# A nanobody interface on a YbjN domain-containing protein

A tryptophan in a β-strand marked the site studied here, on a YbjN domain-containing protein from Actinomycetaceae. Together with a nearby phenylalanine, it offered an aromatic surface in a site otherwise rich in acidic residues and arginines. The structures and every effect on binding described below were computed by a predictive model, and none was measured.

The target sequence was: MGWFTRRPRTRTAPAEDTVRPLSQERLTGILDAQGWHWVIDEDGDLGGNWEGNTFWFFLTGSDREVLQVQGALRDRLSLSELDALRLFIEDWHRDHYWPKCSYRVEEEDATVQLLASHTIDHEAGATDAQLLQQIRCALGTANQVFEAARETFALGGRTAD

The starting nanobody was: QVQLAESGGGLVQAGGSLRLSCAASGRTFNNYFMGWFRQAPGKERDFVAGIDDGGDNTYYADSVKGRFTITRDNYKNTLYLQMDSLKPEDTAVYYCKGTNIFYFRSDGNKVWGQGTLVTVSS

Residues are numbered sequentially along each chain, not by an antibody scheme. Initially, the binder's CDR3 lay against target Trp56 and Phe58, its CDR2 met the loops around target Arg74 and Thr159, and its CDR1 touched target Arg76. Each mutant was made from, and compared with, the best design so far, called the incumbent.

## CDR2 and CDR3 beside the target's acidic residues

The first mutant combined D52P and Y103F. Binder Asp52, in CDR2, sat near the like charge of target Asp75, while Tyr103, in CDR3, rested against target Asp41 and Glu42. Predicted binding was weaker, and the starting design was retained. The model could not place this mutant reliably. Proline may have distorted CDR2, or phenylalanine may have suited the acidic surroundings poorly, but the two effects could not be separated.

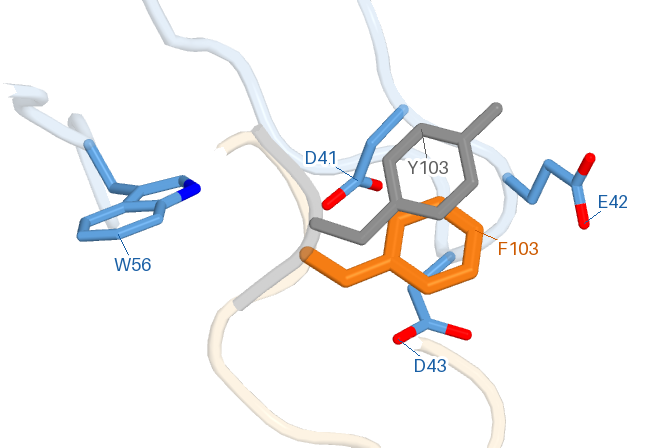
Y103F is shown with target Asp41, Glu42, Asp43 and Trp56, with the old side chain gray, the new one orange and target residues blue. These views use one predicted model apiece and draw its polar contacts as dashes; some don't hold up in repeat predictions, and the text doesn't count them.

Y103S replaced the same tyrosine, removing the ring that lay on target Asp41 and Glu42. The calculation favored this mutant, which became the incumbent. The serine only grazed target Asp41, Asp43 and Trp56, and hydrogen bonds were lost from binder Asn57 to the backbone of target Gly157 and Arg158, and from the binder's Phe102 backbone to target Trp56. The contacts therefore did not explain the gain, although a small polar residue may be easier than a ring to accommodate beside carboxylates.

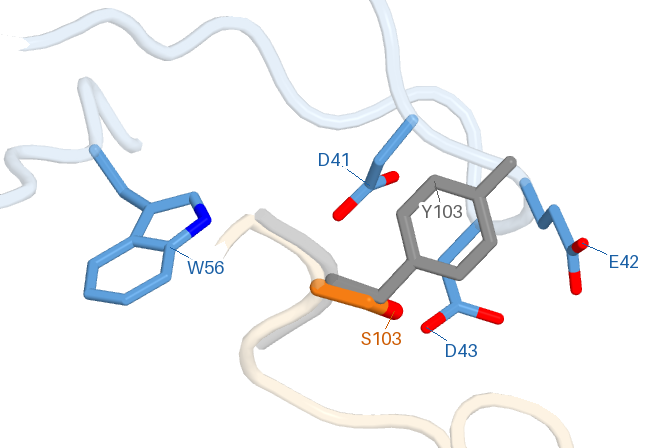
Y103S is shown beside target Asp41, Glu42, Asp43 and Trp56.

## The aromatic residues around target Arg76

Y59R and I101V were introduced together. Binder Tyr59, in CDR2, hydrogen-bonded to the backbone of target Arg76 and lay against Arg76 and Thr111, whereas Ile101, in CDR3, only brushed target Thr54 and Trp56. The pair was strongly disfavored by the calculation and was discarded. No dependable complex emerged. Placing a positive charge beside target Arg76 was a plausible cause, although the valine could also have contributed.

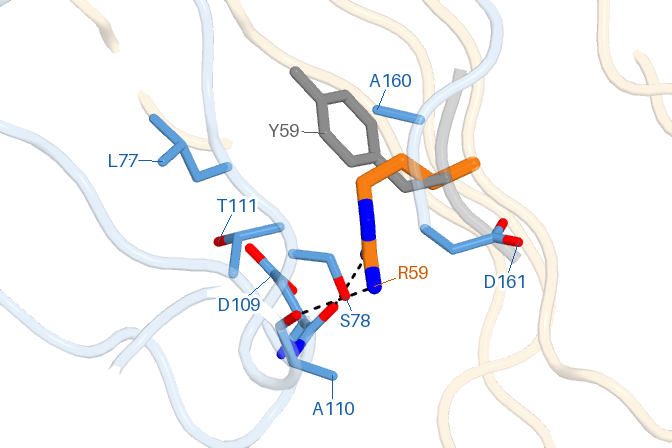
Y59R is shown with target residues including Leu77, Thr111 and Ala160.

In CDR1, F33R altered another binder ring that leaned on target Arg76. Predicted binding weakened, so Phe33 stayed. The new arginine formed a salt bridge with target Asp109 and still touched Arg76, now bringing like charges together. Binder Lys97 lost its own bridge to Asp109, among other shifts. The mutant thus seemed to trade one ion pair for another while adding repulsion.

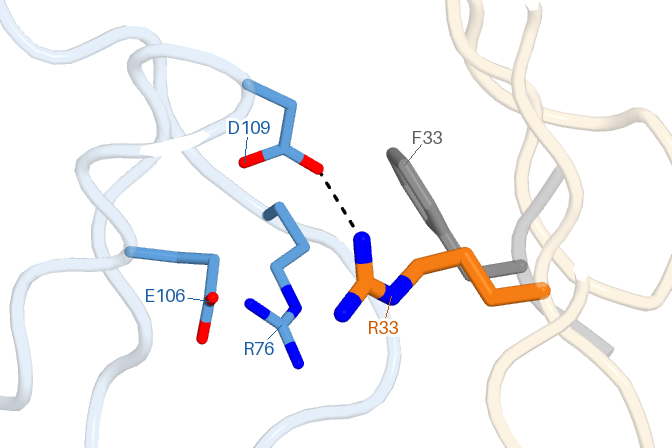
F33R is shown with target Arg76, Glu106 and Asp109.

F33I exchanged that same ring on target Arg76 for a branched aliphatic side chain. Predicted binding was far weaker, and the change was dropped. With no trustworthy pose to inspect, the reason remained an inference: a flat ring can lie along an arginine in a way that isoleucine cannot.

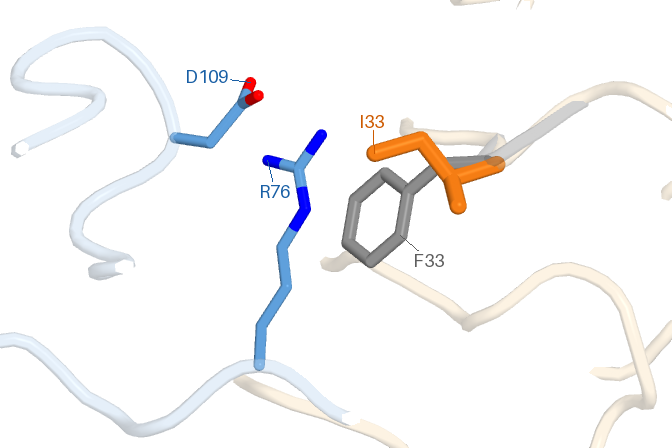
F33I is laid onto the earlier design's pose, beside target Arg76 and Asp109.

## CDR3 along the strands and CDR2 at target Arg74

S106K lengthened a CDR3 residue whose backbone hydrogen-bonded to target Asp43. The calculation disfavored it heavily, leaving the incumbent in place. A lysine might have seemed suited to this acidic loop, but the model found no convincing arrangement. Perhaps the local shape of CDR3 depended on a small residue.

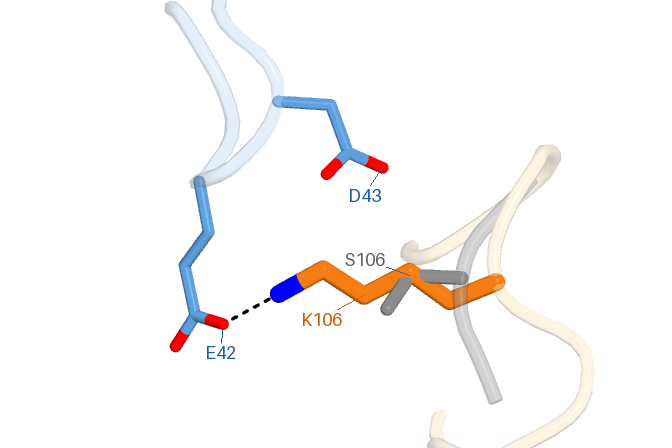
S106K is shown next to target Glu42 and Asp43.

The next mutant paired G54I with F104Y. Binder Gly54, in CDR2, scarcely reached target Arg74. Binder Phe104, in CDR3, nestled against target Trp56, Phe58, Gln70 and Arg104, with a backbone hydrogen bond to that arginine. Predicted binding was stronger, and both changes were carried forward.

Binder Ile54 now rested on target Arg74, and Tyr104 preserved the phenylalanine's contacts. Elsewhere, binder Phe102 regained its backbone bond to target Trp56 and binder Lys110 formed a salt bridge with target Glu106, while binder Ser106 lost its bond to target Asp43. Added packing in CDR2 or a more polar ring near target Gln70 could have helped, but neither change was tested alone.

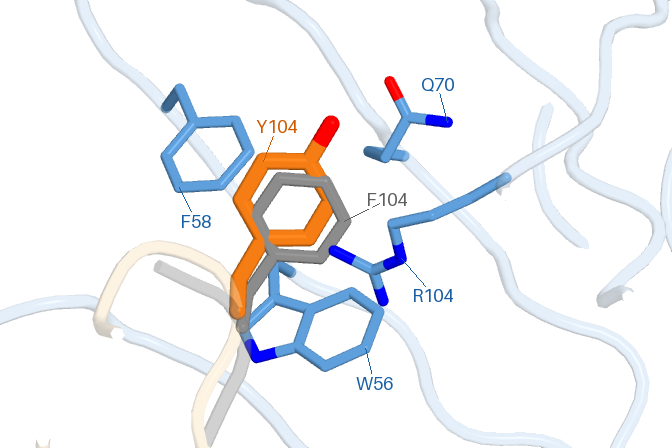
F104Y is shown among target Trp56, Phe58, Gln70 and Arg104.

## CDR2 and CDR1 against the target loops

Y59K put a flexible, charged chain in place of the binder tyrosine, which bonded to the backbone of target Arg76 and contacted Arg76, Thr111 and Ala160. Much weaker predicted binding ruled it out. The mutant could not be positioned with confidence. Lysine presumably failed to replace the ring and its hydroxyl, and may also have been repelled by target Arg76.

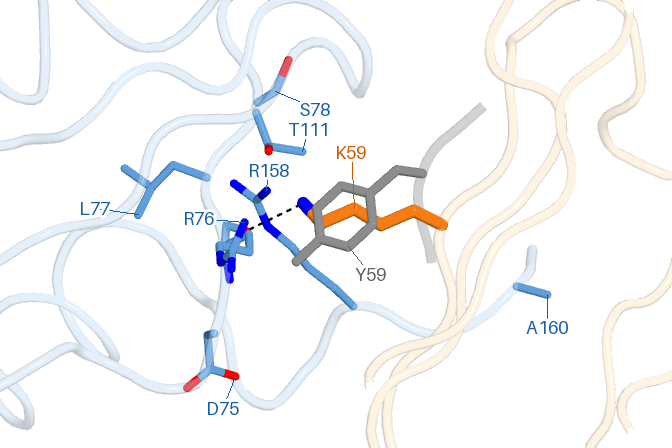
Y59K is shown with target residues including Asp75, Arg76, Thr111 and Ala160.

Y59L changed the same tyrosine, this time alongside R105V, which removed a CDR3 arginine paired with target Asp45. This combination was strongly disfavored by the calculation and was not kept. Its pose was uncertain. Leucine could not supply the tyrosine's hydrogen bond, nor valine the salt bridge, so either loss might have been responsible.

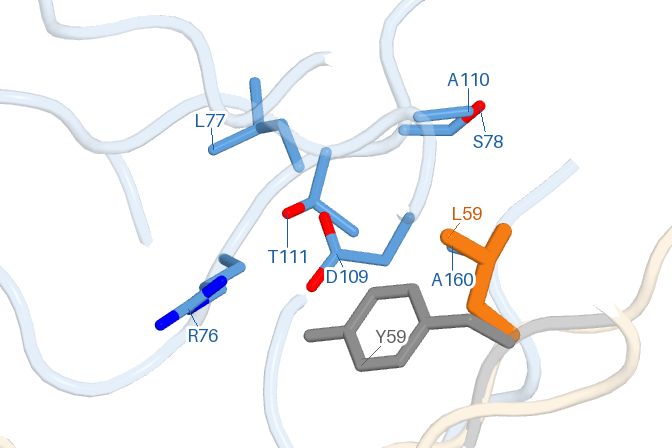
Y59L is laid onto the earlier design's pose, near target residues including Arg76, Thr111 and Ala160.

Y59G removed altogether the side chain that lay against target Arg76, Thr111 and Ala160. Predicted binding fell far below that of the incumbent, which was retained. Again there was no reliable pose. Because glycine added no charge, repulsion alone was unlikely to explain the sensitivity of this position, and loss of the tyrosine's own interactions was the simpler reading.

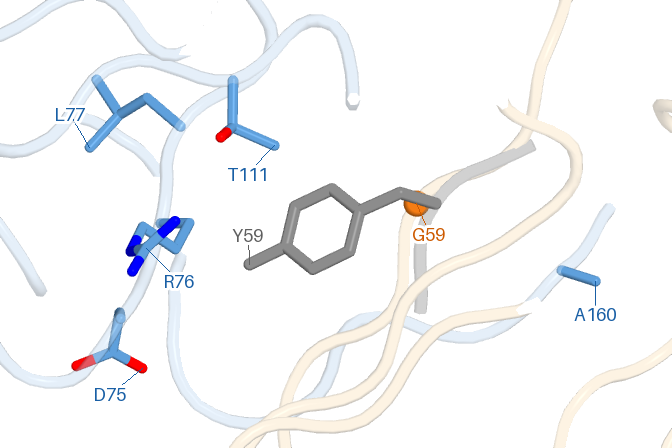
Y59G is shown with target Asp75, Arg76, Leu77, Thr111 and Ala160.

D53N neutralized a CDR2 aspartate that touched target Arg74 and formed a salt bridge with it. The mutant was favored by the calculation and became the incumbent. Binder Asn53 made only glancing contact with Arg74, but in CDR3, Phe102 gained packing against target Val39 and Gly48, and Tyr104 gained a backbone hydrogen bond to target Asp41. With binder Asp52 and Asp56 nearby, the charge may have been dispensable, and removing it may have eased repulsion within CDR2 and let the binder settle differently.

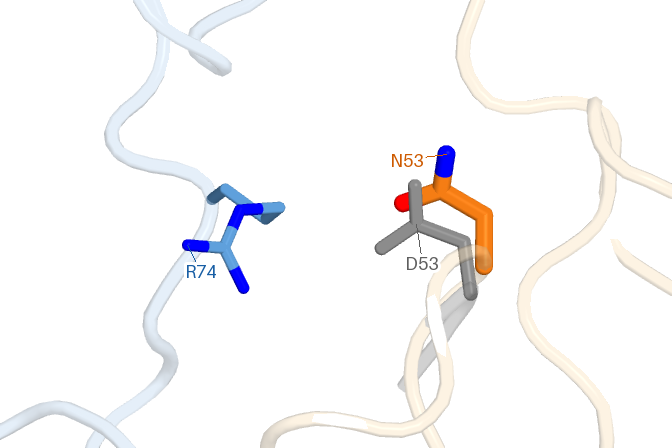
D53N is shown beside target Arg74.

F33L substituted leucine for the CDR1 ring resting on target Arg76. Predicted binding was much weaker, and phenylalanine was kept. Leucine still touched Arg76, although binder Tyr104 lost its backbone bond to target Asp41. These modest differences hardly explained so large an effect, but together with the arginine and isoleucine mutants, the result suggested a need for an aromatic face.

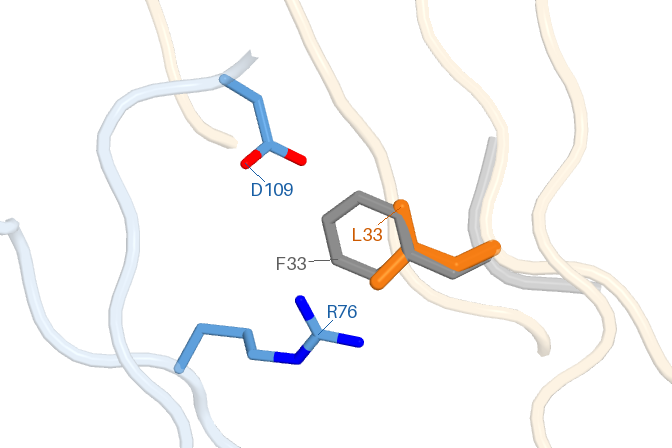
F33L is shown with target Arg76 and Asp109.

## The flanks and center of CDR3

I101Q and N109D changed peripheral CDR3 residues. Binder Ile101 lightly touched target Asn49, Thr54 and Trp56, and binder Asn109 just reached target Glu42. The calculation disfavored the pair, and neither was adopted. Gln101 remained marginal and the new aspartate made no consistent target contact. Despite some gains by binder Phe33 and Asp56, binder Asn57 and Tyr104 lost hydrogen bonds to target Gly157 and Asp41, respectively. An added carboxylate near an acidic loop may have been unwelcome, though its effect was not isolated.

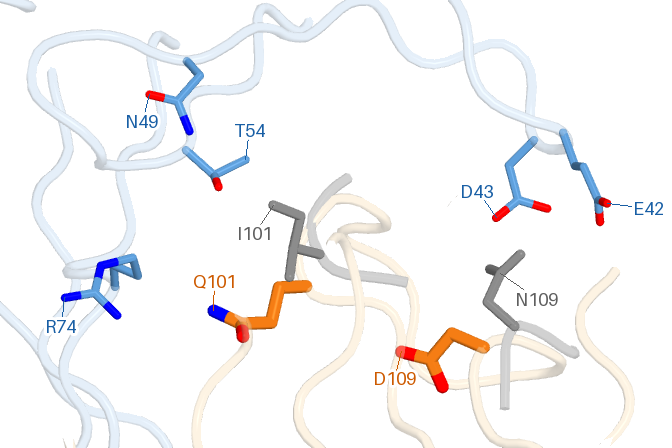
I101Q and N109D are shown with target Glu42, Asp43, Asn49, Thr54 and Arg74.

F102Y and Y104R altered the central aromatic residues of CDR3. Binder Phe102 covered target Val39, Gly48, Asn49 and Thr54, while binder Tyr104 lay on target Trp56 and Phe58 and hydrogen-bonded to Gln70. Predicted binding weakened sharply, and the incumbent stood.

Tyr102 kept similar packing. The binder's new arginine still reached the aromatic surface and Gln70, but lost the backbone bonds to target Asp41 and Arg104 and sat close to the latter's positive charge. Binder Arg105 also switched from target Asp45 to Asp43. Repulsion was a likely contributor, although the added hydroxyl at binder position 102 could have mattered too.

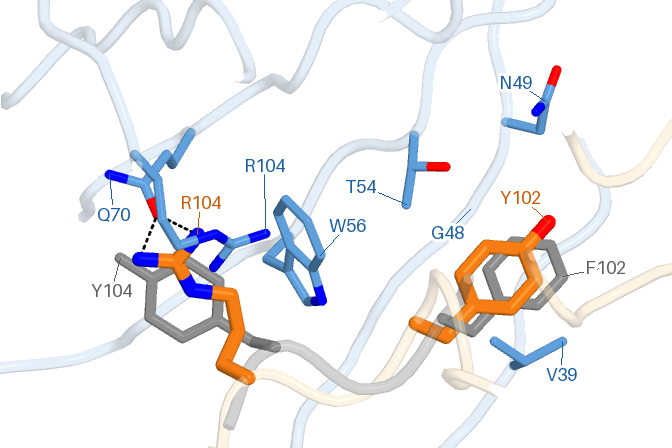
F102Y and Y104R are shown with target residues including Val39, Thr54, Trp56, Gln70 and Arg104.

## Polar contacts of CDR2

D52T replaced a binder aspartate that by this stage formed a salt bridge with target Arg74. It was strongly disfavored by the calculation and set aside. Threonine hardly reached the arginine, and binder Lys65 lost its bridge to target Asp161. Unlike its neighbor at position 53, Asp52 appeared to supply a charge that the interface relied on, a reading compatible with the earlier mutant containing D52P.

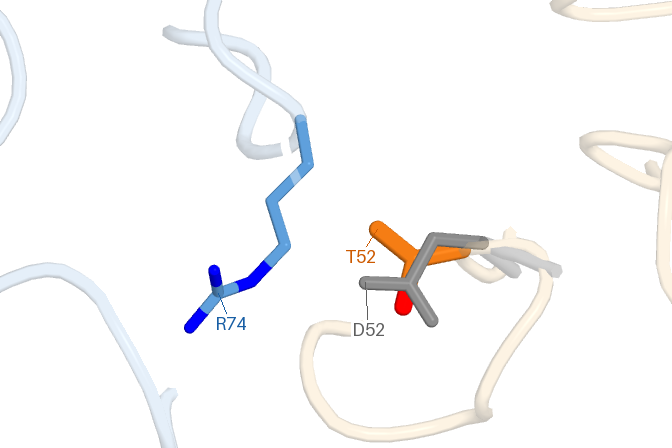
D52T is shown beside target Arg74.

Y59F removed only the hydroxyl from the tyrosine that bonded to the backbone of target Arg76. Predicted binding was far weaker, and tyrosine was retained. The ring still lay against target Arg76, Thr111 and Ala160 and also reached Leu77, but the hydrogen bond was gone, as was the bond from binder Tyr104 to target Asp41. Packing alone seemed insufficient, pointing to the precisely placed hydroxyl that every replacement here had lacked.

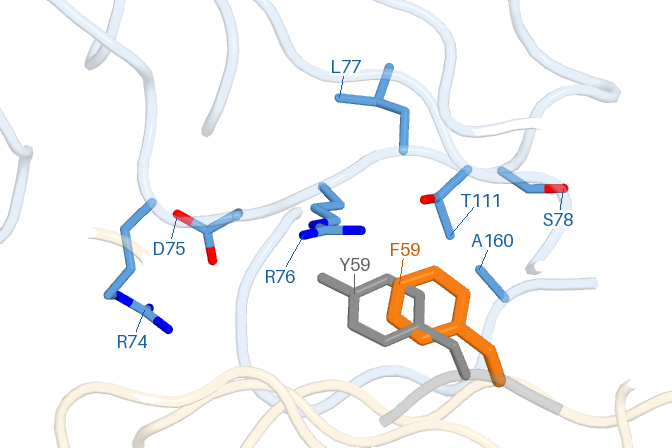
Y59F is shown with target residues including Arg76, Leu77, Thr111 and Ala160.

## The interface as a whole

The best design carried D53N, G54I, Y103S and F104Y. Its interface was modelled with confidence, and its predicted binding was far stronger than that of the starting nanobody.

Its sequence was: QVQLAESGGGLVQAGGSLRLSCAASGRTFNNYFMGWFRQAPGKERDFVAGIDNIGDNTYYADSVKGRFTITRDNYKNTLYLQMDSLKPEDTAVYYCKGTNIFSYRSDGNKVWGQGTLVTVSS

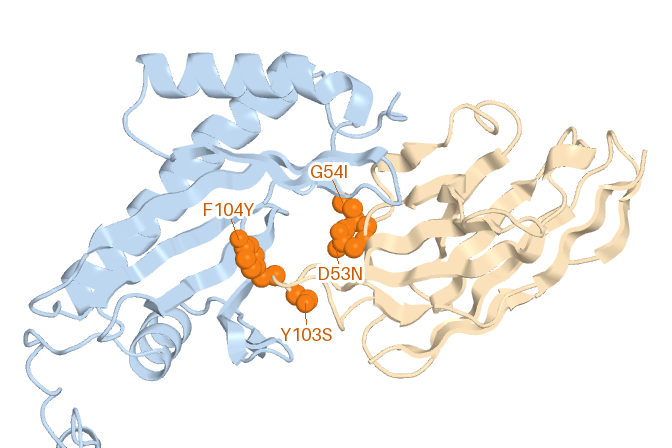
The final complex is shown with the target pale blue, the binder pale orange and the side chains that differ from the start as orange spheres.

Around target Arg76, the predictions favored phenylalanine at binder position 33 and tyrosine, with its hydroxyl, at 59. At target Arg74, they favored aspartate at binder position 52 but neutral asparagine at 53. Across the strands, the preferred CDR3 had aromatic residues at 102 and 104, separated by a small polar serine. Binder Ile54 and Tyr104 were supported only as a pair. The modelled interface also drew on hydrogen bonds from binder Asn57 and Thr58 to the target's C-terminal loop, and on salt bridges from binder Lys65, Lys97, Arg105 and Lys110, none of which was tested alone.

The predictions argued against aliphatic residues at binder position 33, lysine at 106, and positive charges beside the target's arginines. Although the site was acidic overall, they favored matching each side chain to its immediate neighbors over adding positive charge to the binder.